Researcher: The target is an ATP-binding cassette domain-containing protein from a Euryarchaeota archaeon.

Target sequence: MVQMNILELRNISKSWGGNKALRDVSMEMESGIVGIVGPNGAGKTTLVNIIAGQNQASSGKVFYKGTDITSLPSYRRARMGIVKTFQVVRPFRSLTVRENVELFSKVRSQSNSEDILKITGMENFQDRFPVELPFGLLKKLEIAKALSANPDLLLLDEPFGGLGKDDIEKLSKFILDIKEIGKHMVIVEHKISALLPLVDKIVLLDRGETKFDGSVSEFKANEKIGELYFGGIINAGN

Starting minibinder: SLPKSIQYRAFLALYFAAEDPEYNFNDDDDLELLKNVTVHVLERRDGYIRARVTVDGVSYTVTDDDGILTIEQ

Predicted structure:
């Protein structure tokens, strides 16, 4: 059995008319959790949408488990195990918690919504509607919906947005629990302090270009990156 | 009213159309849930999508209004 990258991006570019959102971005991911960071407007959401098949790259290739998936639509990528959460919490407000999870469990044949509710600690809330949940639990519900599709690669778009410190800690523990059950993740964030304890590798984007790609320890030690993007050495100013 | 299996197929189709504006369900695909499903987007704006969704030859108007889902024939 050949040990392969779960995800590989080769020379990804994306333009919207004359606006170049991504410029020749390459990335390899073997396993675990990769963090994509950078300023707002850096191309992070565009890149993750290209991985999910929600946007088509203008040029370049996307490989998943060694297979070229560049032209495949998002529902086929979801069928193969690539599932993305929304950047903004968007539960189906007219469906209960259980129904929200059930809907996405239909994406792959081996999904079990009841198991997901138990694993995520949402079982006691299953008959409630999303409006009845505090915001931190709504964030967890969005991840539980994605998990119910039984992904191998989960794409989290700014999962910590709008959360206070305590809820970030709870959601961080939940993300690590998901990793422990064998799920791989790409997590997009603009604030890196919550992300660094979770990830195995950091990719920094700015103005559609890769500015750093390496381990967390290499990222933290990079004085130029710290000065340009984070106001100093990353550990000192976070 | 409509069986849940039809509702979920229509809602999933709308979800993928909202997330992938260039989607095409007509490709060879072994996802049984989306077989014989087509989507024609009627209106789209931030937080809102309305589409004509055909499931097994029967057409429905399906709306997602900030998570309020409706489906009607």
């Amino acid at each position: 059995m050949v040990q392969m990258n779960i995800l590989e991006l080769r020379n990804i570019s994306k333009s919207w008319g004359g606006n170049k959102a991504l410029r020749d971005v390459s990335m390899e991911m073997e396993s675990g959790i990769v963090g994509i960071v950078g300023p707002n407007g850096a191309g992070k959401t565009t890149l993750v949408n290209i991985i999910a098949g929600q946007n088509q790259a203008s040029s370049g290739k996307v490989f998943y488990k060694g297979t070229d998936i560049t032209s495949l639509p998002s529902y086929r990528r979801a069928r193969m195990g690539i599932v993305k959460t929304f950047q903004v919490v968007r539960p189906f407000r007219s469906l209960t918690v259980r129904e929200n999870v059930e809907l996405f469990s239909k994406v792959r044949s081996q999904s079990n919504s009841e198991d997901i509710l138990k694993i995520t600690g949402m079982e006691n809330f299953q008959d409630r509607f999303p409006v009845e949940l505090p915001f931190g639990l709504l964030k967890k519900l969005e991840i539980a919906k994605a998990l119910s599709a039984n992904p191998d690669l989960l794409l989290l778009d700014e999962p910590f947005g709008g959360l206070g410190k305590d809820d970030i800690e709870k959601l961080s523990k939940f993300i690590l629990d998901i990793k422990e059950i064998g799920k791989h993740m790409v997590i997009v964030e603009h604030k890196i302090s919550a992300l660094l304890p979770l990830v195995d590798k950091i990719v920094l984007l700015d103005r559609g270009e890769t500015k750093f790609d390496g381990s967390v320890s290499e990222f933290k030690a990079n004085e130029k990156i710290g000065e340009l993007y984070f106001g100093g050495i990353i550990n000192a100013g976070n | 009213s409509l069986p849940k299996s039809i509702q979920y197929r229509a809602f999933l189709a709308l979800y993928f159309a909202a997330e992938d504006p260039e989607y095409n369900f007509n490709d060879d695909d072994d996802l049984e849930l989306l077989k014989n499903v087509t989507v024609h987007v009627l209106e789209r704006r931030d937080g809102y999508i309305r589409a004509r969704v055909t499931v097994d030859g029967v057409s429905y108007t399906v709306t997602d209004d900030d998570g309020i889902l409706t489906i009607e024939q």

Modeller: All structures here are computed, so every effect on binding is a prediction, not a measurement.

Researcher: What does L12K do in the binder's first helix?

Modeller: It is predicted to be damaging. Leu12 rests against the target's Leu103, Phe104 and Val107, a hydrophobic patch that probably accommodates a charge poorly. The variant has no reliable pose, so the lysine's contacts are unknown. The starting design remains the baseline.

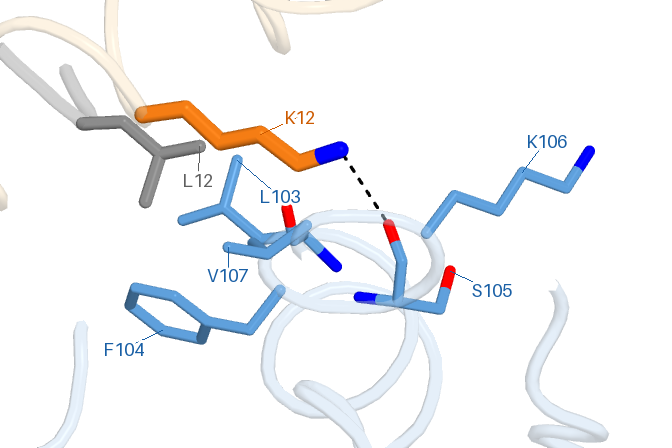
L12K beside target residues Leu103 to Val107, with the old side chain gray, the new one orange and the target blue. Dashes in these pictures mark polar contacts in a single prediction; some don't hold up in repeat predictions, and the text doesn't count them.

Researcher: And Y15I+D20R, in that helix and the following loop?

Modeller: The pair is predicted to be tolerated, with no clear gain, so the baseline stays. Ile15 keeps tyrosine's contacts with target Phe92 and Phe104 but loses Phe86. Arg20 lies against target Pro73, giving up aspartate's hydrogen bond to the Ser74 backbone. Elsewhere, binder Glu19 gains a hydrogen bond to Ser74, and binder Asp64 a salt bridge to target Arg90.

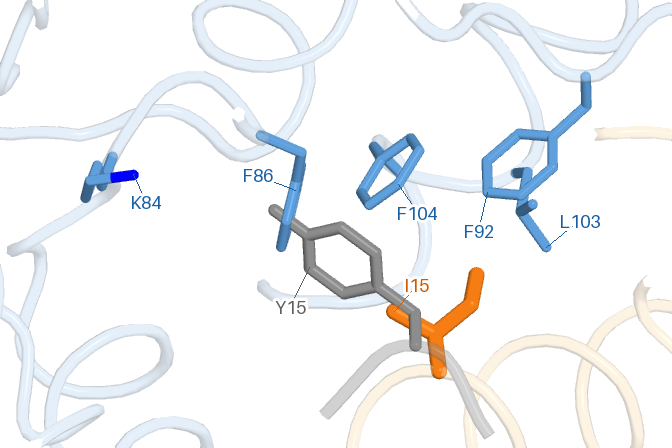
Y15I, from the paired substitution, with target Phe86, Phe92 and Phe104.

Researcher: What about Y15I alone?

Modeller: The modelled interface improves, and this becomes the baseline. Of the target's three phenylalanines, Ile15 here touches only Phe92, while binder Phe16 loses target Tyr75 and Ala78, so the contacts don't explain the gain. A compact, nonpolar side chain may suit this aromatic patch. The comparison suggests that D20R cancels the benefit.

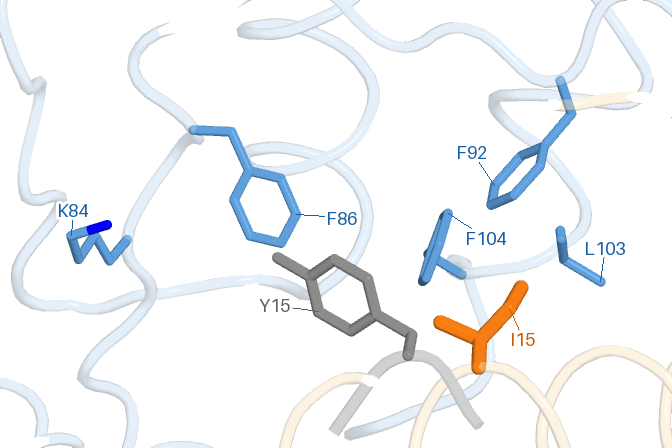
Y15I alone, with target Phe86, Phe92 and Phe104.

Researcher: How does L33M+D64E fare, in a loop and the third strand?

Modeller: It is expected to hurt and is dropped. Met33 meets target Lys106 just as leucine does. Binder Asp64 only grazes target Phe92, whereas Glu64 lies against it and forms a salt bridge with Arg90. Those contacts don't account for the decline, and neither substitution can be singled out.

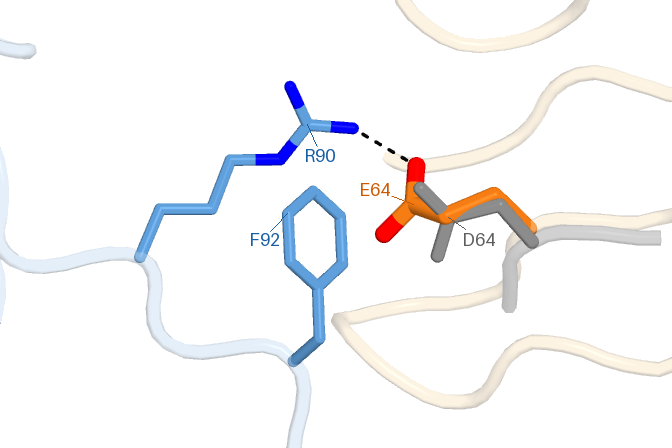
D64E with target Arg90 and Phe92.

Researcher: What happens with L12M?

Modeller: The modelled interface deteriorates, so Leu12 stays. Leucine touches target Leu103 and Phe104, but methionine reaches only Leu103. Binder Phe11 picks up Leu103, while binder Asp27 loses its salt bridge to target Arg76. Since both methionine and lysine fall short, leucine's branched shape may matter along with its hydrophobicity.

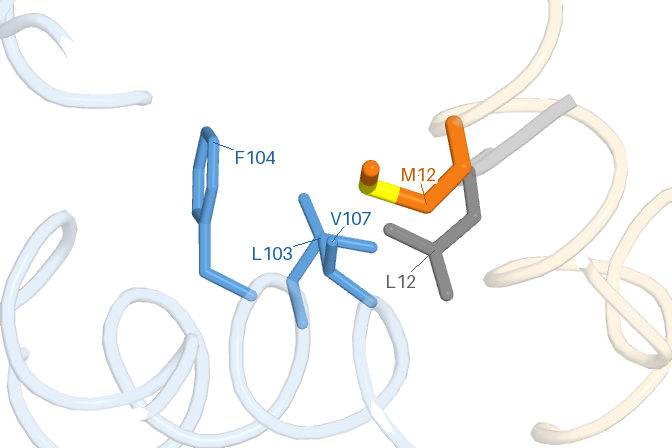
L12M with target Leu103, Phe104 and Val107.

Researcher: And the loop substitution L31D?

Modeller: It is predicted to be advantageous and joins the baseline. Leu31 leans on target Val107. Aspartate instead sits against target Tyr75, hydrogen-bonds to it and forms a salt bridge with Arg79, plausibly because a carboxylate complements both partners. Binder Phe11 and Phe16 also gain contacts, although the Asp27 bridge to target Arg76 is lost.

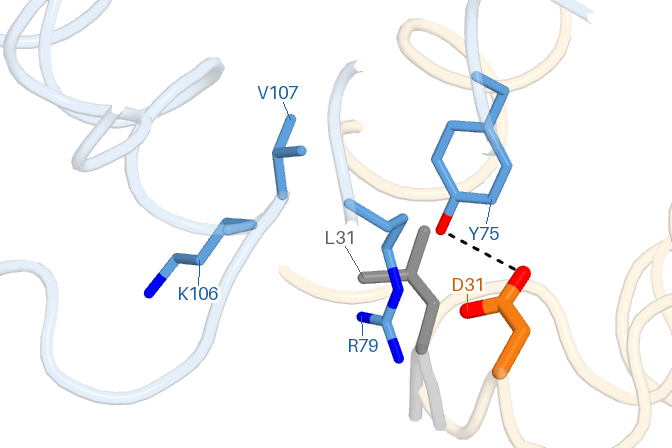
L31D with target Tyr75, Arg79, Lys106 and Val107.

Researcher: What of F11A+G67S, in the first helix and a distant loop?

Modeller: The modelled interface deteriorates sharply, and neither is kept. Ala11 still touches target Leu103. Gly67 makes backbone-to-backbone hydrogen bonds with target Arg93 and Ser94, which serine exchanges for contact with Arg90. The salt bridges from binder Asp64 and Asp66 to Arg90 and Arg93 disappear too. Glycine may permit the backbone shape needed here, but the loss of Phe11's ring could contribute.

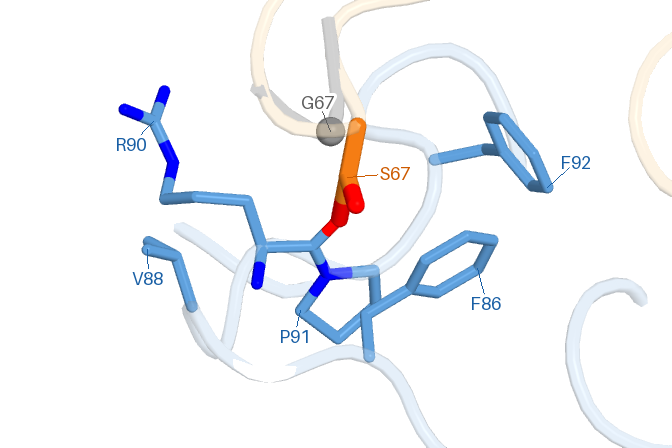
G67S with target Arg90, Pro91 and Phe92, the old binder overlaid on the new pose.

Researcher: How about Y23I+L34M, both in loops?

Modeller: This variant is expected to help and becomes the baseline. Binder Tyr23 spans target Pro73, Tyr75 and Arg76, whereas isoleucine meets only Tyr75. Binder position 34 touches Tyr75 before and after. Binder Asp27 regains its bridge to Arg76, while Phe11 and Phe16 lose contacts. The smaller residue at 23 may leave room for that bridge, but neither substitution is tested alone.

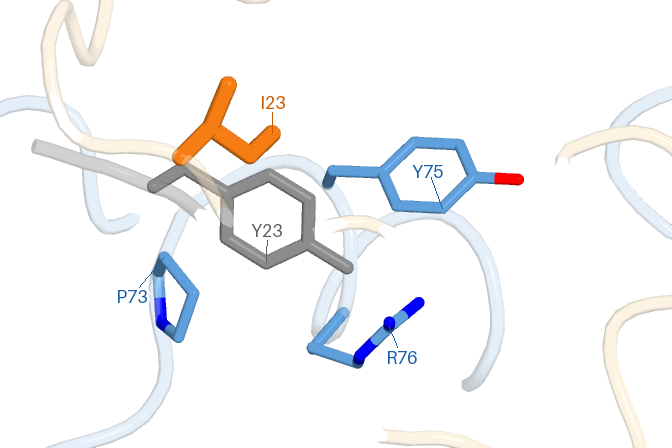
Y23I with target Pro73, Tyr75 and Arg76.

Researcher: Back in the first helix, what does Y8K do?

Modeller: It is predicted to be damaging, so Tyr8 remains. Tyrosine hydrogen-bonds to target Glu102 and lies across Glu102 and Leu103. Lysine keeps the Leu103 contact and hydrogen-bonds to the Glu102 backbone and to Ser105. These bonds apparently don't make up for the ring's broader surface.

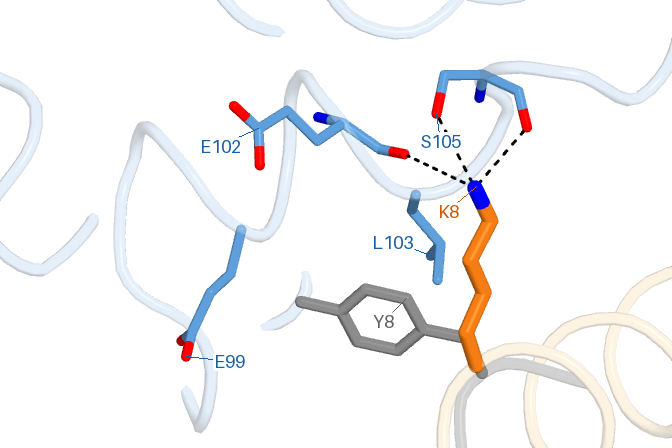
Y8K with target Glu99, Glu102, Leu103 and Ser105.

Researcher: What is the effect of D31Q?

Modeller: It is expected to hurt, and Asp31 is retained. Glutamine preserves the hydrogen bond to target Tyr75 and still touches Tyr75 and Arg79, but its neutral amide cannot form the salt bridge. That points to the value of the charge, though binder Asp27 also loses its bridge to target Arg76.

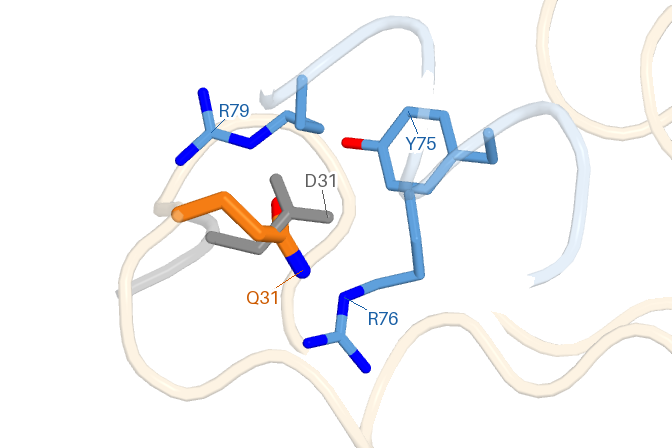
D31Q with target Tyr75, Arg76 and Arg79.

Researcher: And K4Y+F16Y, toward opposite ends of the first helix?

Modeller: The pair is predicted to be severely damaging and is discarded. Binder Lys4 forms a salt bridge with target Glu99 despite the nearby positive Arg98, while Tyr4 merely brushes Glu102. Binder Phe16 touches target Tyr75 and Ala78, but Tyr16 keeps only Tyr75. Binder Tyr8, Leu12 and Asp27 lose interactions as well. The missing charge, the added hydroxyl at 16 or both could be responsible.

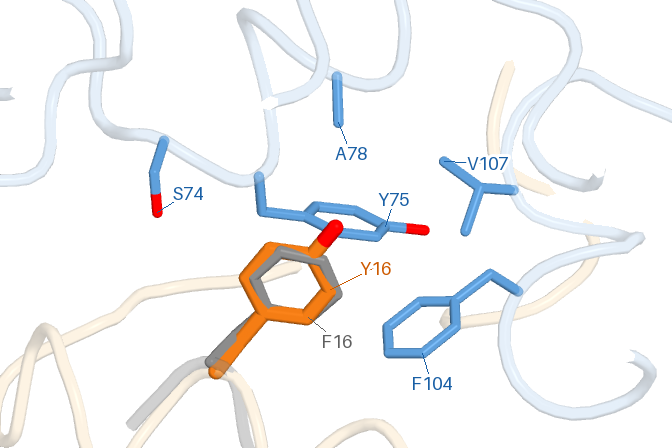
F16Y with target Ser74, Tyr75, Ala78, Phe104 and Val107.

Researcher: What about D28F+D64W, in a loop and the third strand?

Modeller: The modelled interface deteriorates greatly, so both aspartates stay. Binder Asp28 forms a salt bridge with target Arg79, and Asp64 with Arg90. In their place, Phe28 rests on target Tyr75 and Arg76, and Trp64 on Val89 and Phe92. Binder Asp30 also loses its backbone hydrogen bond to Arg79. Taken together, the rings seem a poor exchange for charge pairing.

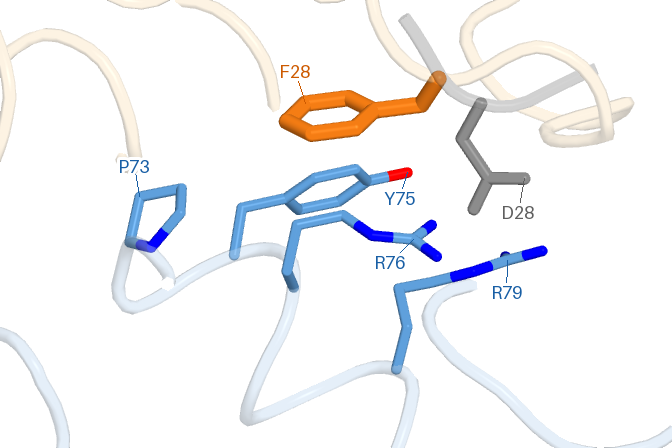
D28F with target Pro73, Tyr75, Arg76 and Arg79.

Researcher: How does D31L+L69V fare, restoring a loop leucine and changing the fourth strand?

Modeller: It is expected to hurt badly, leaving the baseline unchanged. Leu31 gives up aspartate's bonds to target Tyr75 and Arg79 and scarcely reaches Arg79 and Lys106. Val69 keeps target Phe92 but loses leucine's contact with Leu95 and its backbone hydrogen bond to Ser94. Both sites lose interactions, so their shares of the damage are unclear.

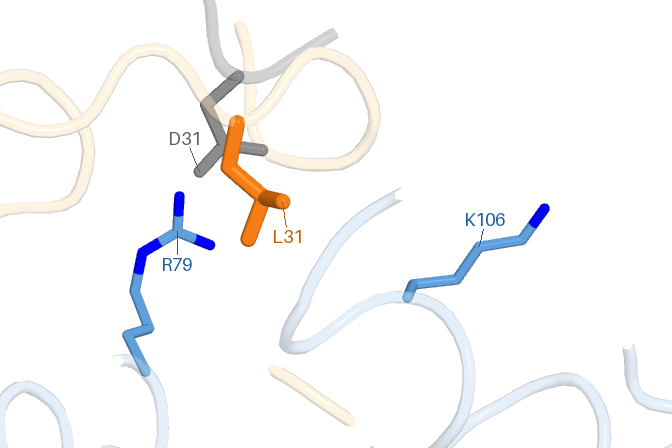
D31L with target Arg79 and Lys106, the old binder overlaid on the new pose.

Researcher: And D31I by itself?

Modeller: It is predicted to be highly damaging and is not kept. Isoleucine touches target Arg79 but makes neither the salt bridge nor the hydrogen bond to Tyr75, and binder Leu12 loses target Phe104. Glutamine keeps that hydrogen bond and costs less, suggesting that both polar interactions count.

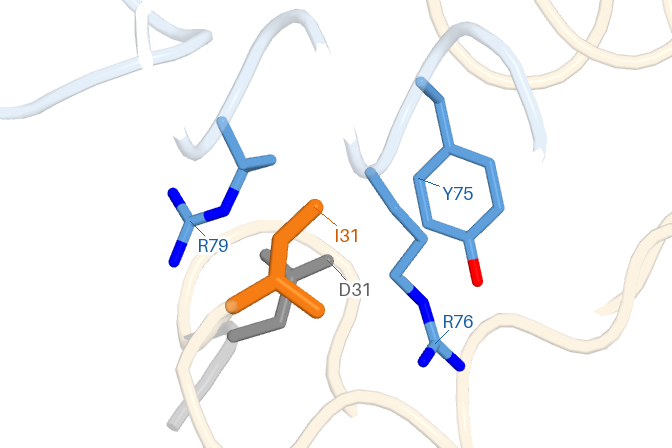
D31I with target Tyr75, Arg76 and Arg79.

Researcher: What does F16G do in the first helix?

Modeller: The modelled interface deteriorates steeply, so Phe16 stays. Its ring lies against target Tyr75 and Ala78, whereas glycine makes no lasting contact, and binder Leu12 again loses target Phe104. Removing the ring probably leaves a gap, and glycine may also loosen the helix.

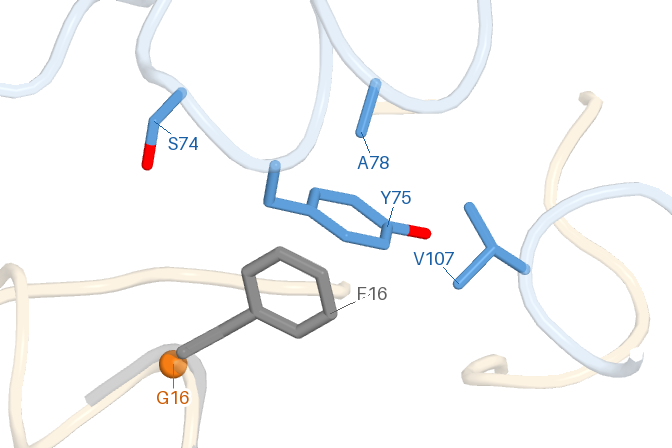
F16G with target Ser74, Tyr75, Ala78 and Val107.

Researcher: Which design comes out best overall?

Modeller: The one carrying Y15I+Y23I+L31D+L34M. It is predicted to be far better than the start, with a confidently modelled interface.

Final sequence: SLPKSIQYRAFLALIFAAEDPEINFNDDDDDELMKNVTVHVLERRDGYIRARVTVDGVSYTVTDDDGILTIEQ

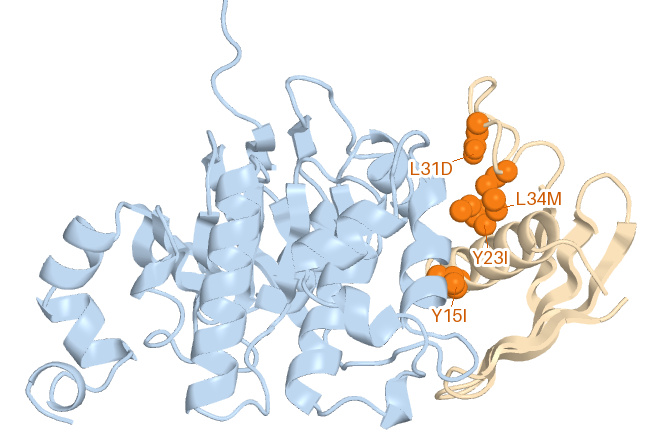
The final complex, with the target pale blue, the binder pale orange and the substituted side chains as orange spheres.

Researcher: What does this target want from a binder?

Modeller: The predictions favor a helix with a hydrophobic face: Leu12 and Ile15 against the target's patch of Phe92, Leu103, Phe104 and Val107, and Phe16 against its Tyr75 and Ala78. On the same helix, binder Tyr8 offers a ring and a hydrogen bond to target Glu102, and Lys4 a positive charge to Glu99.

They also favor acidic residues facing the target's arginines. Binder Asp31, engaging target Tyr75 and Arg79, is the clearest case, alongside binder Asp27, Asp28, Asp64 and Asp66. Binder Ile23 and Met34, both against Tyr75, are supported only as a pair. Binder Gly67 and Leu69 hold the target stretch from Phe92 to Leu95, though their importance, like that of Lys4, Asp28 and Asp64, is inferred from double substitutions.

The predictions argue against lysine at binder position 8 or 12, methionine at 12, removing the ring at 16, and trading salt-bridging aspartates for neutral or hydrophobic side chains.